The target was the mercury transporter, a bacterial protein that may be shown here as a single domain: MATILKVKGMSCQHCVMSVTKALNQLEGIQNIQVDLQKGEVRFDNTKALALNRIEKAIEEAGYEVIPS
The starting design was an antibody Fv, a heavy-chain and a light-chain variable domain, with residues numbered sequentially along each chain: VH: QVQLVQSGAEVKKPGSSVKVSCKASGGSFSDYAIGWVRQAPGQGLEWMGVIAPVFDSADYPQRFQGRVTITADESTATAYMELRSLRSDDTAVYYCARLLHRFNPKSALAYWGQGTLVTVSS VL: DIQMTQSPSSLSASVGDRVTITCRASDMIKDKLNWYQHKPGEAPKLLIYSASKLQTGVPSRFSGSGSGTDFTLTINNLQPEDFATYYCQQSRISTSSFGGGTKVEIK

Modelled complex:
């Protein structure tokens, strides 16, 4: 199942690399795609990690997850 | 445990350059940015710049543009700061520090090296 | 560039006192404000990050507050080992900057 998060503060390819690497540290997160123009991050959450763990990883990398 | 060990004190002449090394241990060198801070005698802390090894990119304040180069060697887990065209007011203790969060060159300076005294005198 | 204005530049207090140190940014930095302790002959030590989050190993008598442009470091129940100079630092942008420091002297 794909998860989509809205993420503020992503403006360049270094941002794509940061978010991708941060999410790859999390167990079960796969198929990460970052859309800079939409400010969206898509991924599969195969181990059903709590959303707040995923959000914390993105925020520690320096970006803000916008609540839906 | 994270540990940063810096190269030893140096005495330099005006107009020369200095290159301070900062060897990190504790793993995951490429994941964390390394920042550089100095303190001249009787002065506060001064930001000199940061390198994010995973992006092979560095960023410097405008007053150091053209004089400072910060690099990293992932194979030896060592960061370097080179300051060129030294002046007497570059006399300071120079610190390296590993930033707190993975992949974030704008996080706090969590783990500090012991400092390197650079003295610039004729 | 973002200028950080720290006050006071120095203060004297007694063991057991509560002290506050303020830091003001010249531009909006959200919660991207860090606090450091620096003792003579030692490297600086991170106390507080993200305005209010306590770094591992730092005594709970240290706390931070604020967001936007105005920030405060509070030391409750001041101890003799808290004699030091304290610095704020904005990390909102990669061209970071420090406040001028506050020297805390024990009476």
């Amino acid at each position: 199942m794909a998860t989509i998060l809205k993420v503020k503060g992503m403006s360049c390819q270094h941002c794509v690399m940061s978010v991708t690497k941060a999410l790859n540290q999390l167990e079960g997160i796969q198929n990460i795609q970052v859309d800079l123009q939409k400010g969206e991050v898509r991924f599969d959450n195969t181990k059903a990690l709590a959303l707040n763990r995923i959000e914390k990883a993105i925020e520690e990398a320096g970006y803000e997850v916008i609540p839906s | 445990q994270v540990q940063l060990v810096q190269s030893g004190a140096e005495v330099k002449k005006p107009g020369s350059s200095v290159k301070v090394s900062c060897k990190a241990s504790g793993g995951s060198f490429s994941d964390y940015a390394i920042g550089w801070v100095r303190q001249a005698p009787g002065q506060g802390l001064e930001w000199m710049g940061v390198i994010a090894p995973v992006f092979d990119s560095a960023d410097y304040p405008q007053r150091f543009q053209g004089r400072v180069t910060i690099t990293a060697d992932e194979s030896t887990a060592t960061a370097y700061m080179e300051l060129r065209s030294l002046r007497s007011d570059d006399t300071a203790v120079y610190y390296c520090a590993r930033l707190l969060h993975r992949f974030n060159p704008k996080s706090a300076l969590a783990y500090w090296g012991q400092g390197t005294l650079v003295t610039v005198s004729s | 560039d973002i200028q950080m204005t720290q006050s006071p530049s120095s203060l004297s207090a007694s063991v057991g006192d509560r002290v506050t140190i303020t830091c003001r940014a010249s531009d909006m930095i959200k919660d991207k404000l860090n606090w450091y302790q620096h003792k003579p002959g030692e490297a600086p030590k991170l106390l507080i990050y993200s305005a209010s989050k306590l770094q591992t190993g730092v005594p709970s008598r240290f706390s931070g507050s604020g967001s936007g442009t105005d920030f405060t470091l509070t030391i409750n129940n001041l101890q003799p080992e808290d004699f030091a100079t304290y610095y704020c630092q904005q990390s909102r942008i990669s061209t970071s900057s420090f406040g001028g420091g506050t020297k805390v002297e024990i009476k």
Every structure and every outcome in what follows was computed, and none of it was measured at the bench.

Trial 1 made two replacements in the light-chain, K30Y + R92Y. Together they were predicted to leave the binder's hold on the target tighter than in the starting design, so both were carried forward as the new template. In the start, light-chain K30, in CDR-L1, formed a salt bridge with the target's E64, while R92, in CDR-L3, had no steady partner. Afterwards Y30 had no steady partner either, and Y92 only grazed the target's S11. The larger change came from a shift of the whole pose. Heavy-chain H101 now also packed against the target's A61 and G62, and the backbone of heavy-chain R102 hydrogen-bonded to the backbone of E60. In exchange, heavy-chain F55 and F103 lost their packing on S18, and N104 lost a hydrogen bond to E60's backbone. The gain probably came from this resettling more than from the tyrosines' own contacts, and the two replacements can't be credited separately.

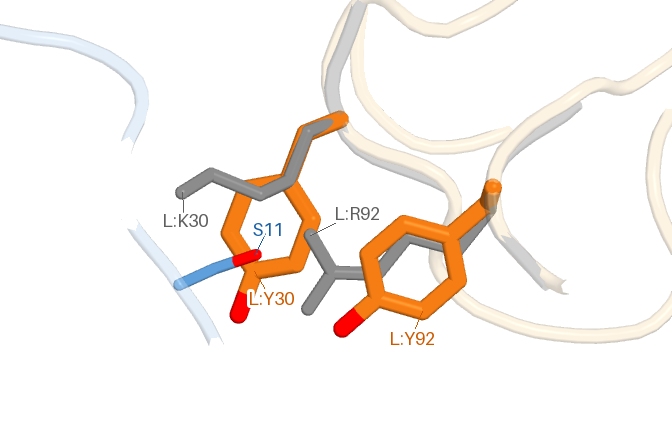
Light-chain K30Y and R92Y, with the old binder laid onto the new pose: old side chains in gray, new ones in orange, and the target's S11 in blue. Dashes in these pictures mark polar contacts in a single prediction; the text goes by what most predictions agree on, which may be fewer bonds.

Trial 2 made one replacement in CDR-H3, heavy-chain R102Q. Carrying it, the binder was probably a weaker one than the template, and R102 stayed. In the template, R102 packed on the target's E60 and formed a salt bridge with it, besides the backbone hydrogen bond. For Q102 the model offered no placement worth trusting, so its new contacts can't be described. The likely reason is charge: glutamine is polar but neutral, and can't form a salt bridge with a glutamate.

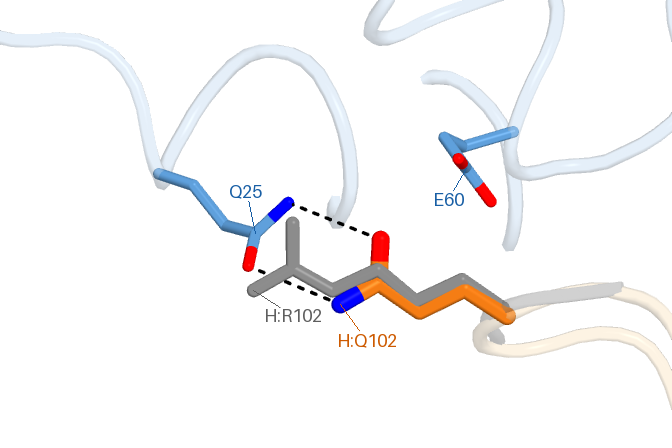
Heavy-chain R102Q, drawn with the target's Q25 and E60.

Trial 3 paired heavy-chain F55N + F103L. Under this pair, the interface with the target was predicted to become much weaker, and the template was kept. F55, in CDR-H2, had packed on the target's M17. F103, in CDR-H3, had packed on K21, A22 and Q25, while its backbone hydrogen-bonded to S18. Neither new side chain was placed with confidence. Asparagine is smaller and more polar than phenylalanine, and leucine has no aromatic ring, so greasy, flat surface was probably lost at both positions. Which loss mattered more, the trial can't say.

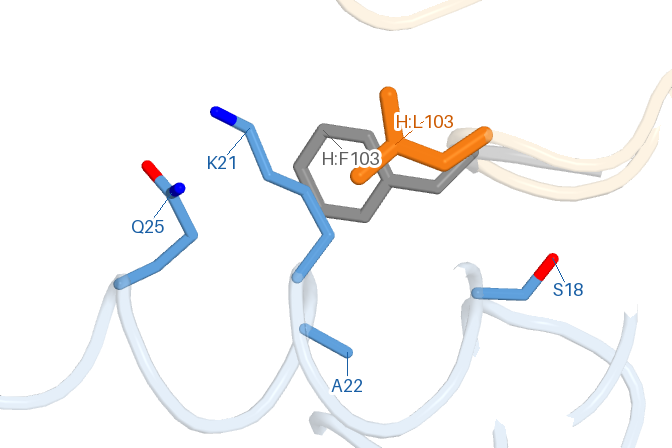
Heavy-chain F103L, with the variant laid onto the earlier design's pose and the target's S18, K21, A22 and Q25 drawn.

Trial 4 paired heavy-chain F55I + H101W. The binder's hold on the target was predicted to be far looser than the template's, and neither replacement was kept. F55 had been packing on the target's M17, and H101, in CDR-H3, on E60, A61 and G62. The modelled positions of I55 and W101 were too uncertain to read. One plausible reason is size: tryptophan is much bulkier than histidine, and may not have fitted where H101 had sat. Isoleucine, still apolar but without a ring, may have contributed too.

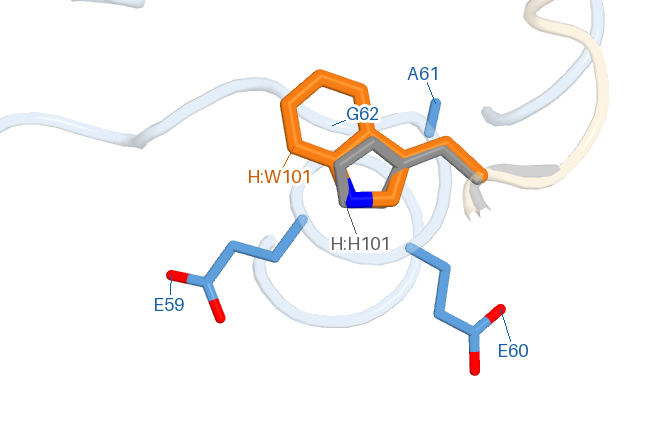
Heavy-chain H101W, with the variant laid onto the earlier design's pose and the target's E59, E60, A61 and G62 drawn.

Trial 5 brought leucine back at position 103 with a different partner, heavy-chain V54Q + F103L. With both in place, this was probably a weaker binder than the template, which stood unchanged. V54, in CDR-H2, had packed on the target's K21, and F103 had covered K21, A22 and Q25. Again the model gave no reliable position for either new side chain. Both replacements touched the surface around K21, and swapping valine for polar glutamine probably cost some apolar contact there. F103L had now appeared in two losing pairs, which counts against it without proving it guilty.

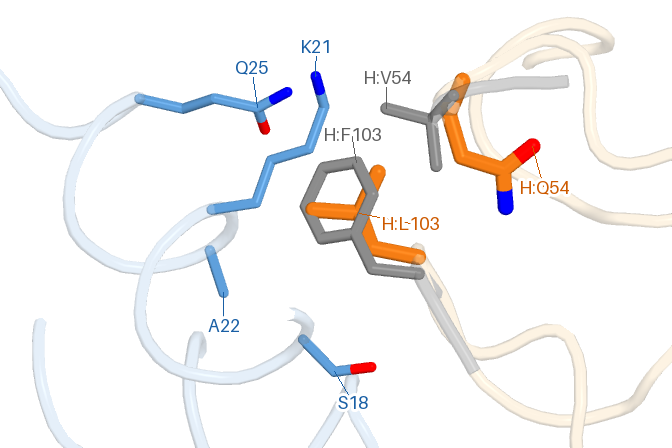
Heavy-chain V54Q and F103L, drawn with the target's S18, K21, A22 and Q25.

Trial 6 changed one residue in each chain, heavy-chain A108S + light-chain I93T. Under these two, the interface with the target was predicted to become stronger, and both joined the template. A108 lies in CDR-H3 and I93 in CDR-L3, and neither had a steady contact with the target, before or after. The one recorded gain was elsewhere: heavy-chain F55 now packed on the target's K21 as well as M17. The contacts don't explain how two small hydroxyl-bearing residues, away from the target, would bring that about, and the pair can't be split.

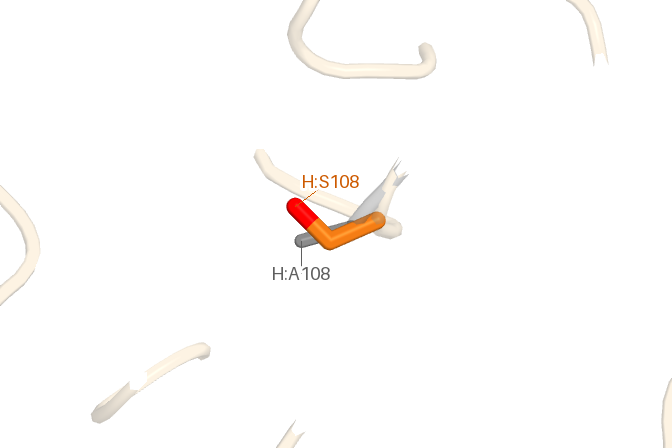
Heavy-chain A108S, where no target residue is close enough to be drawn.

Trial 7 returned to position 102 with a single replacement, heavy-chain R102Y. It was predicted to leave the binder's hold on the target much looser than the template's, and arginine stayed. What stood to be lost was the same as before: the packing on the target's E60 and the salt bridge with it. Y102 had no dependable modelled position. Tyrosine is large and can hydrogen-bond, but it carries no positive charge. Glutamine had lacked that charge too, so both results fit the idea that this spot opposite E60 needs it.

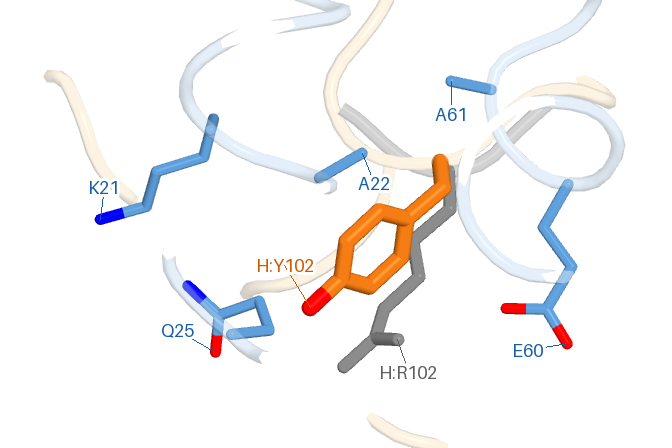
Heavy-chain R102Y, with the variant laid onto the earlier design's pose and the target's K21, A22, Q25, E60 and A61 drawn.

Trial 8 combined heavy-chain F103Y + light-chain Y92R, the second restoring the starting design's residue. Carrying them, the binder was probably far weaker than the template, and both were dropped. F103 had been packing on the target's K21, A22 and Q25, while light-chain Y92 only brushed S11. Neither replacement was placed with confidence. Tyrosine keeps the ring but adds a polar hydroxyl, which may have suited that packed position poorly. The arginine could equally share the blame.

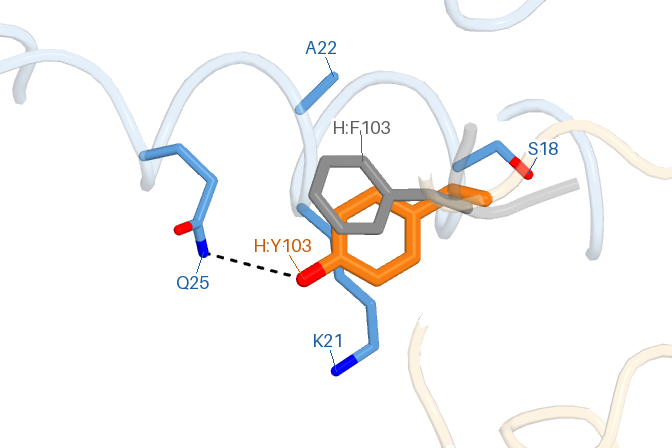
Heavy-chain F103Y, drawn with the target's S18, K21, A22 and Q25.

Trial 9 made one replacement in CDR-H3, heavy-chain K106H. Under it, the interface with the target was predicted to become stronger, and H106 entered the template. K106 had already packed on the target's H14. H106 kept that packing and added a hydrogen bond to the same residue. Elsewhere, heavy-chain N104 gained a hydrogen bond to the target's Y63, and light-chain Y92 now packed on C12. Histidine is aromatic and can hydrogen-bond, which probably made it a better neighbor for H14 than lysine. Because the replacement was made alone, the predicted gain belongs to it.

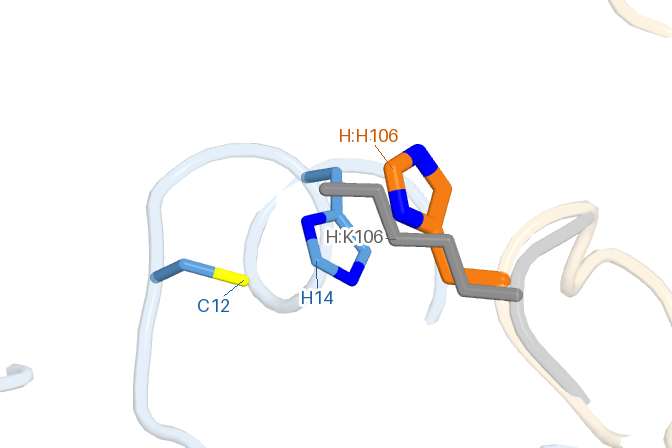
Heavy-chain K106H, drawn with the target's C12 and H14.

Trial 10 paired heavy-chain P105A + light-chain Y92L. The binder's hold on the target was predicted to be looser than the template's, and both replacements were set aside. P105 had made only a slight contact with the target's S18, and A105 made none that lasted. L92 still packed on C12, as Y92 had. So little changed in the contacts that they account for the result only in part. Leucine did give up tyrosine's ring and hydroxyl, which may have mattered.

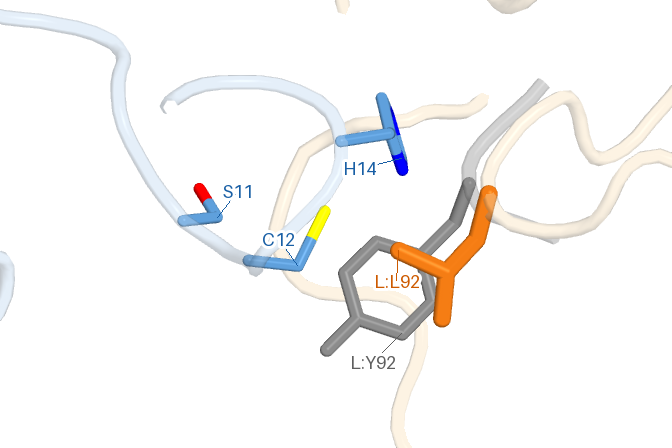
Light-chain Y92L, drawn with the target's S11, C12 and H14.

Trial 11 paired heavy-chain F103A + light-chain K53Y. This was probably a much weaker binder than the template, which was kept. Here the model put the binder in a different pose. A103 packed on the target's V34, no longer near K21, A22 and Q25. Y53, in CDR-L2, packed on and hydrogen-bonded to Q30, where K53 had touched nothing steadily. Alanine is probably too small to do the work of F103's ring, and the new contacts were not predicted to make up for the old ones.

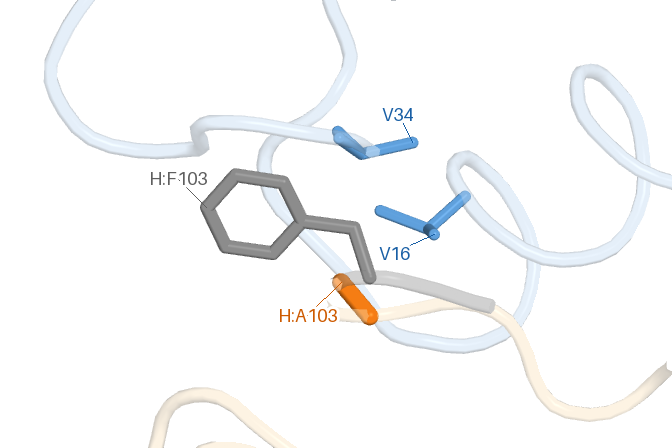
Heavy-chain F103A, with the old binder laid onto the new pose and the target's V16 and V34 drawn.

Trial 12 made one replacement, heavy-chain N104H. Under it, the interface with the target was predicted to become much weaker, and asparagine stayed. N104, in CDR-H3, had used its side chain twice, in a hydrogen bond to the backbone of the target's A61 and another to Y63. H104 could not be placed reliably. Histidine can hydrogen-bond too, but it is bulkier and shaped differently, so it probably could not replace that pair of bonds.

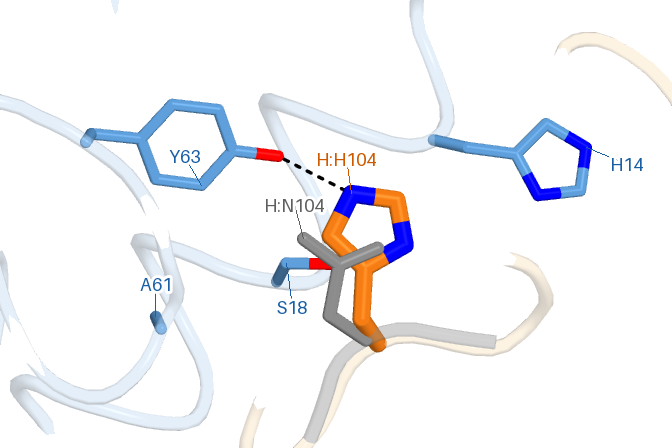
Heavy-chain N104H, drawn with the target's H14, S18, A61 and Y63.

Trial 13 made two replacements in CDR-L1, light-chain Y30S + K32H. They were predicted to leave the binder's hold on the target about as it was, so the template kept Y30 and K32. Y30 had packed on the target's S11, and S30 only skimmed it. K32 had hydrogen-bonded to the backbone of G9, and H32 hydrogen-bonded to S11 instead. One polar contact was traded for another, which probably explains the near balance.

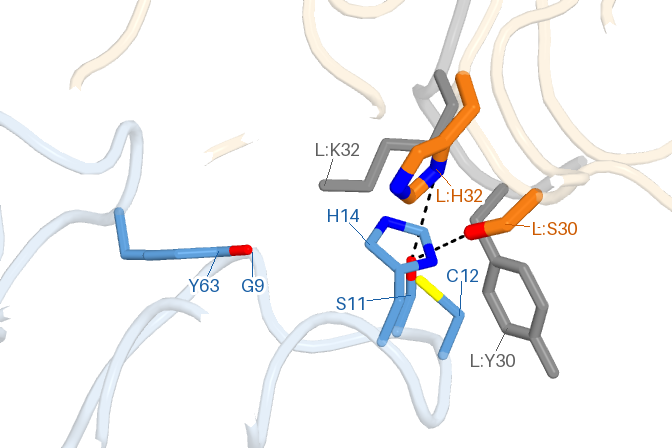
Light-chain Y30S and K32H, drawn with the target's G9, S11, C12, H14 and Y63.

Trial 14 paired heavy-chain N104D + light-chain Y92F. Carrying them, the binder was probably far weaker than the template, and neither was kept. N104's hydrogen bonds to A61's backbone and Y63 were at stake, along with Y92's packing on C12. Neither new side chain had a trustworthy position. Aspartate is close to asparagine in size but negatively charged, and the target's E60, next to A61, is negative too, so repulsion is a fair guess. Y92F clouds the verdict.

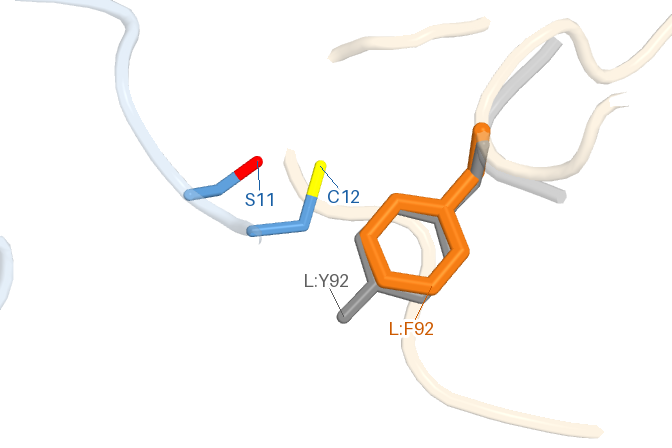
Light-chain Y92F, with the variant laid onto the earlier design's pose and the target's S11 and C12 drawn.

Trial 15 paired heavy-chain N104L + light-chain Y92R. Under this pair, the interface with the target was predicted to become much weaker, and the template held. The same contacts were at risk, and again the model could not settle either new side chain. Leucine's side chain can't hydrogen-bond, so it probably could not stand in for N104, though the arginine may have contributed.

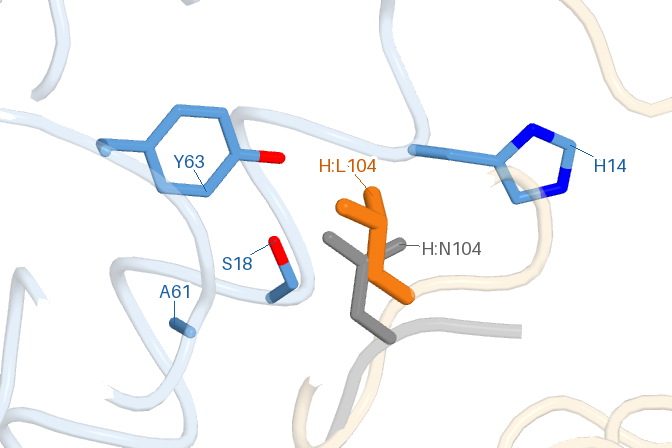
Heavy-chain N104L, drawn with the target's H14, S18, A61 and Y63.

The best design overall was therefore the template from trial 9, with light-chain K30Y, R92Y and I93T and heavy-chain A108S and K106H. It was predicted to bind far better than the start, and its modelled interface carried moderate confidence: VH: QVQLVQSGAEVKKPGSSVKVSCKASGGSFSDYAIGWVRQAPGQGLEWMGVIAPVFDSADYPQRFQGRVTITADESTATAYMELRSLRSDDTAVYYCARLLHRFNPHSSLAYWGQGTLVTVSS VL: DIQMTQSPSSLSASVGDRVTITCRASDMIYDKLNWYQHKPGEAPKLLIYSASKLQTGVPSRFSGSGSGTDFTLTINNLQPEDFATYYCQQSYTSTSSFGGGTKVEIK

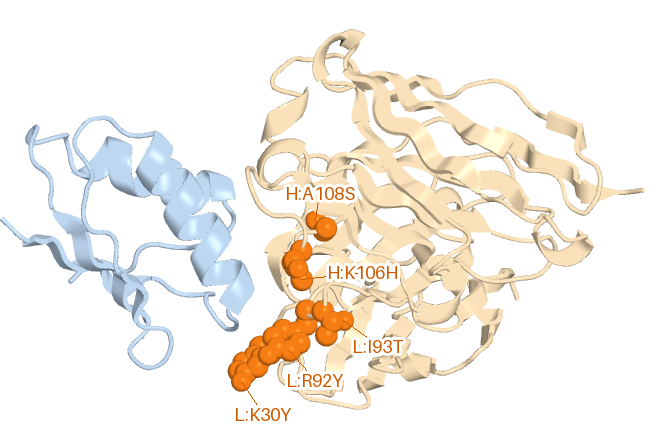
The whole final complex, with the target in pale blue, the binder in pale orange, and the side chains that differ from the start as orange spheres.

What did this target want from a binder? The predictions put most of the interface on the heavy-chain's CDR-H3. At 102 they favored a positive charge facing the target's E60, since both neutral replacements, each tried alone, lost. At 103 they favored phenylalanine against K21, A22 and Q25. Leucine, tyrosine and alanine all lost there, though always with a partner. At 104 they favored asparagine, small, neutral and able to hydrogen-bond to A61's backbone and Y63. Histidine lost there by itself, and aspartate and leucine lost in pairs. At 106, histidine suited the target's H14 better than lysine did.

Around that core the evidence was thinner. In CDR-H2, the predictions favored keeping V54 and F55 apolar over K21 and M17, and at 101 they favored histidine over bulky tryptophan, but all of these were tested only in pairs. On the light-chain, tyrosine at 92 looked preferable to arginine, leucine or phenylalanine, again with partners clouding the picture, while 30 and 32 tolerated a joint change. What the predictions advised against was removing the charge at 102, altering the ring at 103, or trading away the asparagine at 104.